# Side-chain chemistry of a minibinder against a Streptomyces DUF2267 protein

A surface rich in charged side chains is difficult to bind, because each charge removed from water needs a compensating partner and there is little nonpolar area to bury. The site considered here, on a DUF2267 domain-containing protein from Streptomyces, posed this problem to an 80-residue helical minibinder.

Target sequence: MEEREFVQAVSERTGLSRQESADLTRATLETLAHRLSGGEDRALERELPEGLAESVRRGATSAIEAFSYAETVRRVAERNMLKKSEADSGVRAVLVTLRDAISEKEFGNLMSQLGSDFSQPVEDFAG

Starting binder: MTERERRRREALRILDAMEEAHRRGPGYHPDSPERLRLSAELKAALGVDPRTSEEERQEAFEFLAEIRAERRARARRRRR

All structures and binding effects described here were computed, not measured. Each variant was made from the working design, initially the starting binder, and its swaps were carried forward only if predicted binding improved.

## L42G and R72W

The swaps L42G and R72W were predicted to impair binding. Glycine in the binder's second helix lost most of leucine's contact with target M81. In the third helix, tryptophan gave up arginine's salt bridge to target E20 and its packing against L16 and S17. Either loss could have been responsible.

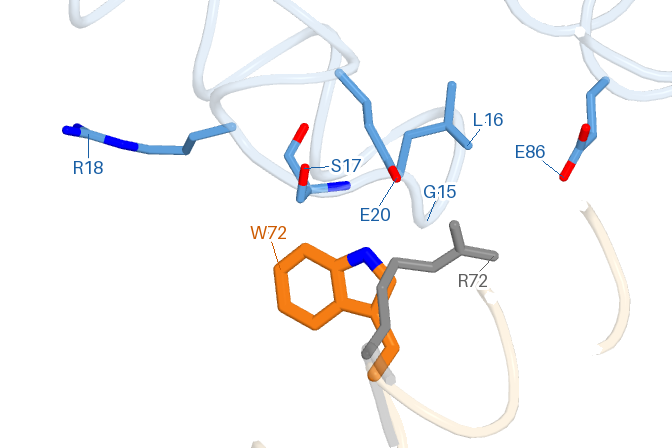
R72W near target L16, S17 and E20, with the old side chain gray, the new one orange and target residues blue. Dashes in these pictures mark polar contacts in a single prediction; the description keeps to bonds found in a majority of the models.

## D31W and K43V

Predicted affinity was essentially unchanged by D31W and K43V. In the binder's loop, tryptophan traded salt bridges to target R58 and R79 for broader packing that included both arginines, perhaps an even exchange. Valine, like lysine, lay against target M81.

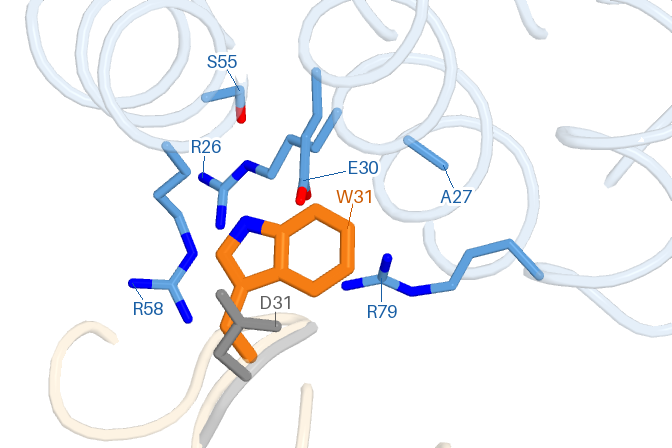
D31W beside target R26, E30, R58 and R79.

## H22E and L42N

The variant carrying H22E and L42N was expected to be a much weaker binder. Position 22, in the first helix, still met target Q19, and position 42 still met M81. The contacts alone did not explain the decline, although polar asparagine plausibly suited methionine less than leucine had.

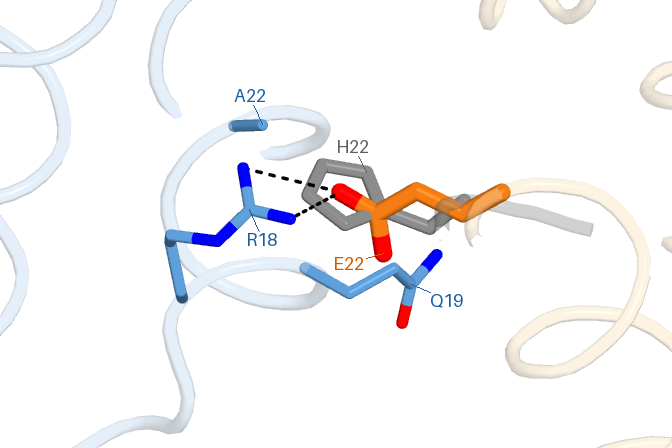
H22E beside target R18, Q19 and A22.

## M18Q and H29W

M18Q with H29W made no clear difference in silico. Position 18 remained at the fringe of target Q19. Tryptophan exchanged histidine's hydrogen bond to target R58 for packing against V7 and A22 and a backbone hydrogen bond to R26, while neighboring binder loop residues lost contacts.

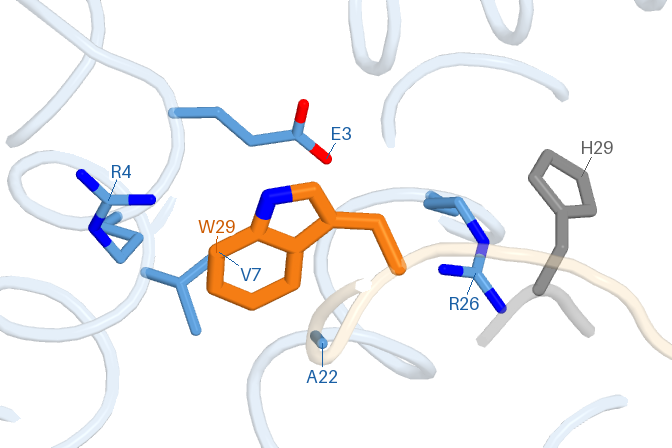
H29W near target V7, A22 and R26, with the old binder superimposed on the new pose.

## L42Q and E62D

Together, L42Q and E62D were predicted to destabilize the complex severely. No reliable binding geometry emerged, so the new contacts were unknown. Leucine had covered target M81 and glutamate had rested against K83. A further setback involving position 42 suggested a need for nonpolar bulk there.

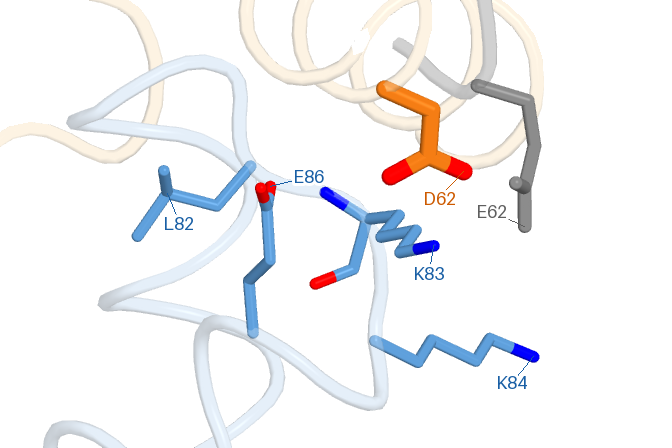
E62D near target K83 and K84, overlaid on the earlier pose.

## K43N and R68F

Predicted affinity was far lower with K43N and R68F, and the binder could not be placed with confidence. Binder K43 had touched target M81, while R68 had paired with target E20 and hydrogen-bonded to the M81 backbone. A phenylalanine side chain could supply neither polar interaction.

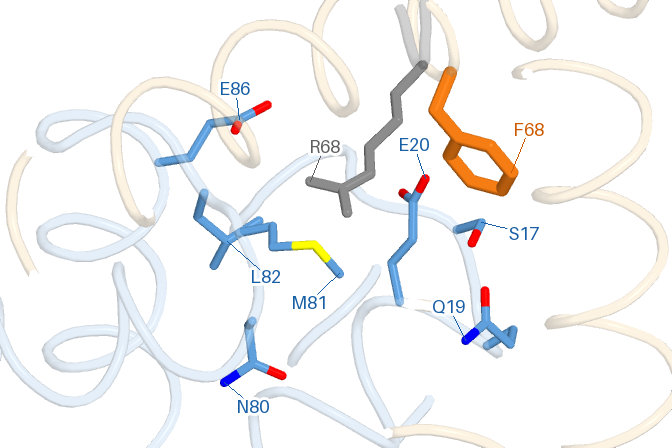
R68F near target E20 and M81, overlaid on the earlier pose.

## P30Y and R68K

The P30Y and R68K variant roughly matched the working design in silico. Proline had touched only target R26, whereas tyrosine also reached D23 and A27 and hydrogen-bonded to E30 and R79. Lysine preserved the salt bridge to target E20 but lost the backbone bond, so gains and losses may have cancelled.

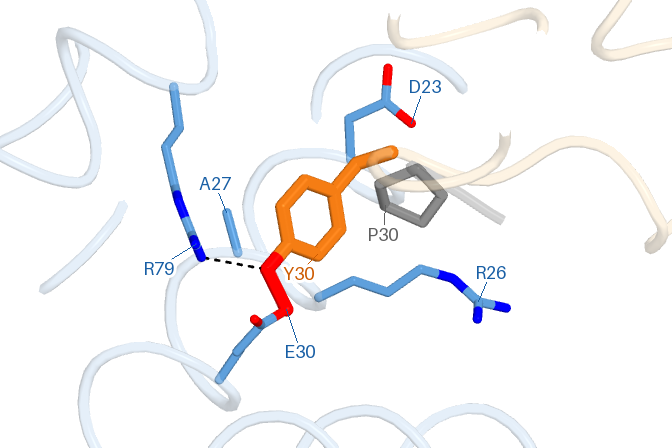
P30Y among target D23, R26, E30 and R79.

## P26D and S39L

P26D and S39L left predicted binding about where it was. Both positions were peripheral: aspartate lost proline's glancing contact with target R4, and leucine only grazed R79 and M81, adding little to serine's faint contact with M81.

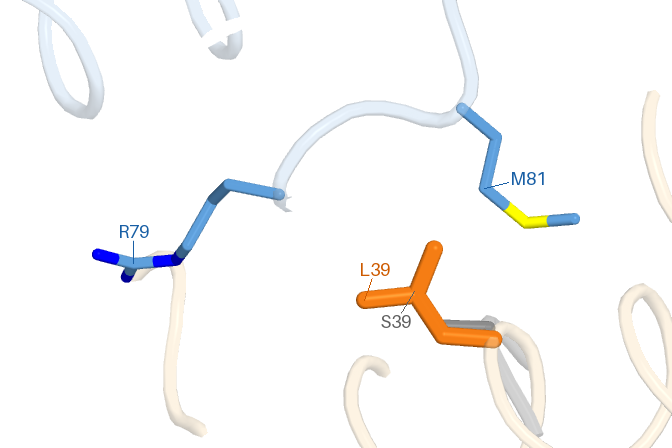
S39L near target R79 and M81.

## H29D and R35M

No appreciable change in affinity was predicted for H29D and R35M. Aspartate replaced a hydrogen bond to target R58 with a salt bridge, while methionine in the second helix surrendered the bridge to target D23. One ion pair may have compensated for the other.

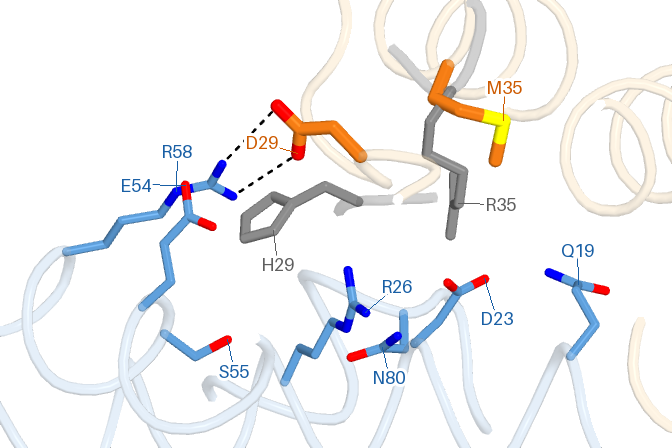
H29D and R35M with target D23, R26 and R58.

## R35G and R57Y

The combination of R35G and R57Y underperformed in silico. The arginines had formed salt bridges with target D23 and E78, respectively, and neither replacement held a lasting contact. Binder R68 also lost its bridge to target E20, so reduced charge pairing was a likely cause.

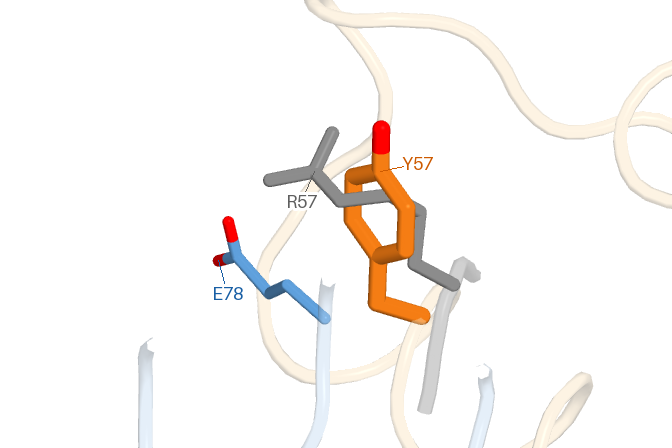
R57Y near target E78.

## Q58E and A65V

Q58E and A65V, both in the third helix, were predicted to impair binding. Position 58 shifted from target K84 to K83, and valine added E86 to alanine's contact with K83. These modest changes offered no clear explanation.

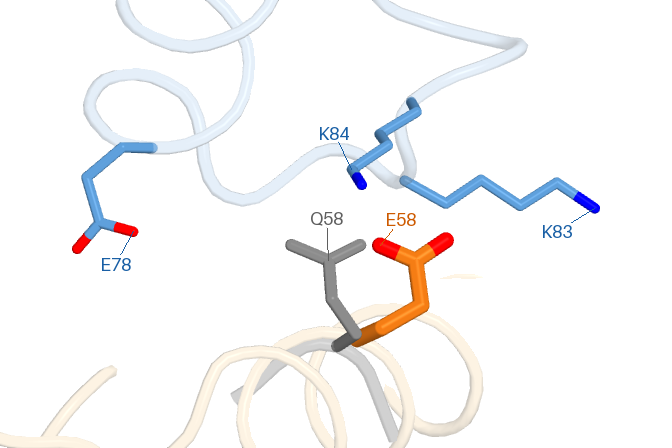
Q58E beside target E78, K83 and K84.

## M18T and S39V

With M18T and S39V, expected binding strength stayed similar. Threonine, like methionine, only brushed target Q19. Valine met target M81 more fully than serine had, but the salt bridge from binder R68 to target E20 disappeared, possibly offsetting that gain.

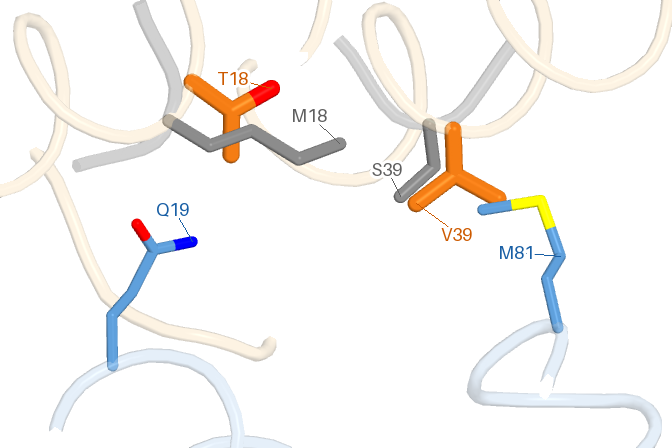
S39V and M18T with target M81 and Q19.

## L42R and F61L

A far weaker binder was expected from L42R and F61L, and no dependable pose was found. Both original residues had packed against target M81, with F61 also covering E78 and L82. Adding a charge and removing an aromatic ring probably disrupted this nonpolar cluster.

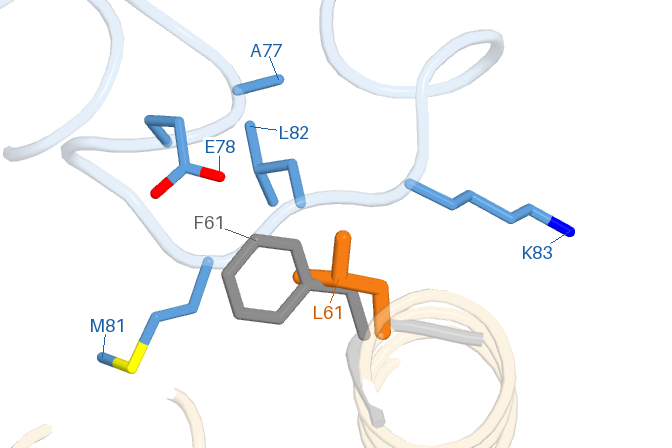
F61L near target E78, M81 and L82, overlaid on the earlier pose.

## F61A and R68L

F61A with R68L underperformed by a wide margin in silico, leaving the binding geometry uncertain. Alanine lacked the ring that had covered target M81 and L82, and leucine could not reproduce arginine's bonds to target E20 and the M81 backbone. The starting binder remained the working design.

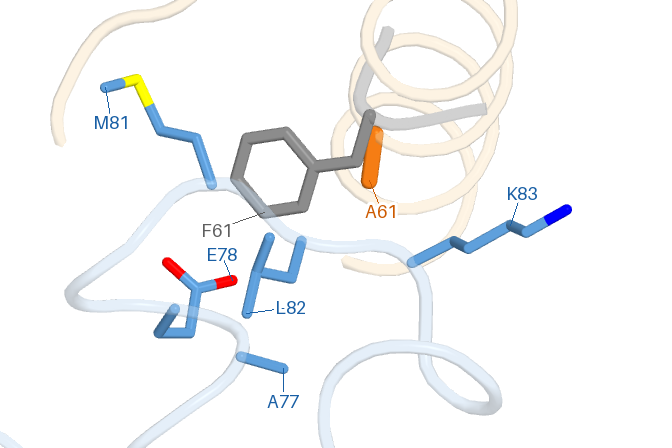
F61A near target E78, M81 and L82, overlaid on the earlier pose.

## P30L and K43R

P30L and K43R were predicted to improve binding, and both entered the working design. Leucine lay against target D23, A27 and R79, where proline had met R26. Arginine kept lysine's contact with target M81 and added hydrogen bonds to the backbone of E78 and R79. Its branched guanidinium group suits backbone carbonyls, although either swap could have supplied the benefit.

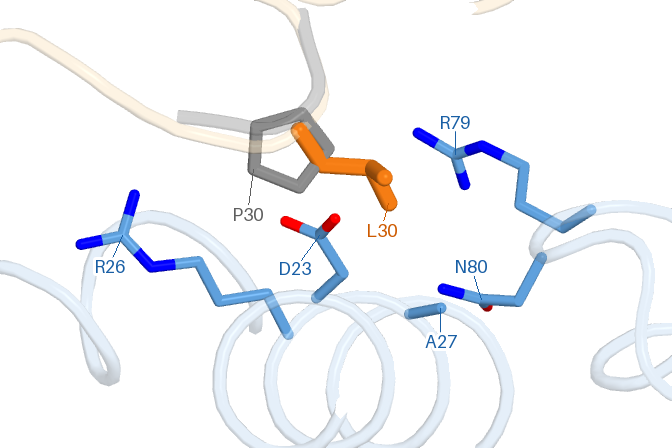
P30L among target D23, R26, A27 and R79.

## R35G and A60K

Predicted affinity was higher with R35G and A60K, and both were retained. Glycine removed the salt bridge to target D23, and position 60 had no stable target contact before or after, so direct contacts did not explain the gain.

The binder may have settled differently. Its L30 moved from target A27 and R79 to N80, its E54 reached target R74, and its Q58 hydrogen-bonded to the target L82 backbone. Because R35G had also appeared in an unfavorable pair, glycine could not be credited alone.

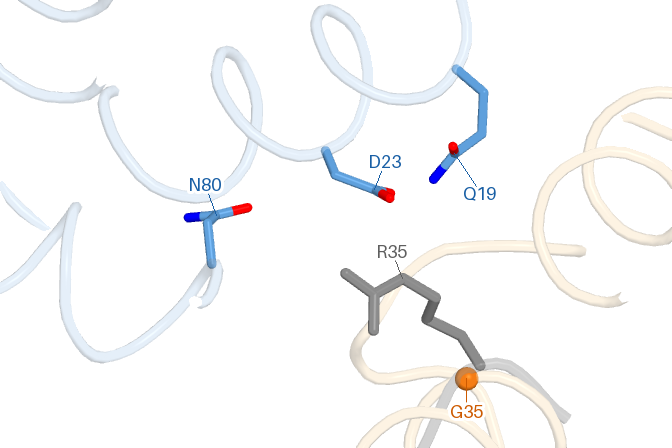
R35G near target Q19, D23 and N80.

## E20A and H22W

The first-helix swaps E20A and H22W were predicted to stabilize the complex and were carried forward. Binder position 20 made no steady target contact in either form. Tryptophan extended histidine's contact with target Q19 to R18 and A22, making its larger ring the likelier contributor, though the swaps were not tested separately.

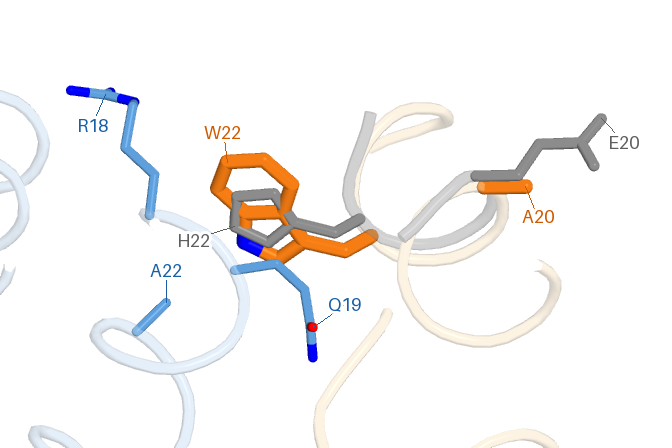
H22W and E20A with target R18, Q19 and A22.

## The resulting design

The best design combined E20A, H22W, P30L, R35G, K43R and A60K. It far outperformed the starting binder in silico and had a confidently modelled interface.

Final binder: MTERERRRREALRILDAMEAAWRRGPGYHLDSPEGLRLSAELRAALGVDPRTSEEERQEKFEFLAEIRAERRARARRRRR

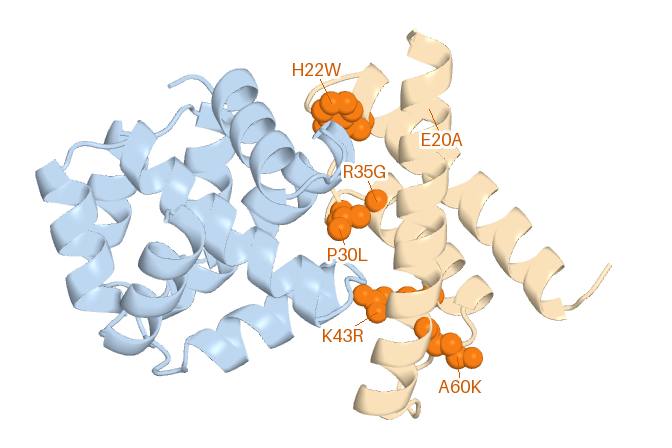
The final complex, with the target pale blue, the binder pale orange and the changed side chains as orange spheres.

## What the predictions favored

The predictions favored nonpolar packing around target M81, supplied by leucine at binder position 42 and phenylalanine at 61. Around this cluster, binder arginines provided polar anchors: R68 and R72 paired with target E20, R57 paired with target E78, and R43 and R68 bonded to the target backbone. Lysine at 68 was tolerated in the one pairing tried. Leucine at 30 and tryptophan at 22 accompanied gains at the edges, while positions 29, 31 and 39 accepted quite different side chains.

The changes to avoid were glycine, polar or charged residues at 42, smaller side chains at 61, and nonpolar residues at 68. Aromatic replacements for R57 or R72, and Q58E with A65V, accompanied lesser declines. Since every variant carried two swaps, these preferences remained inferences, best supported where several variants agreed.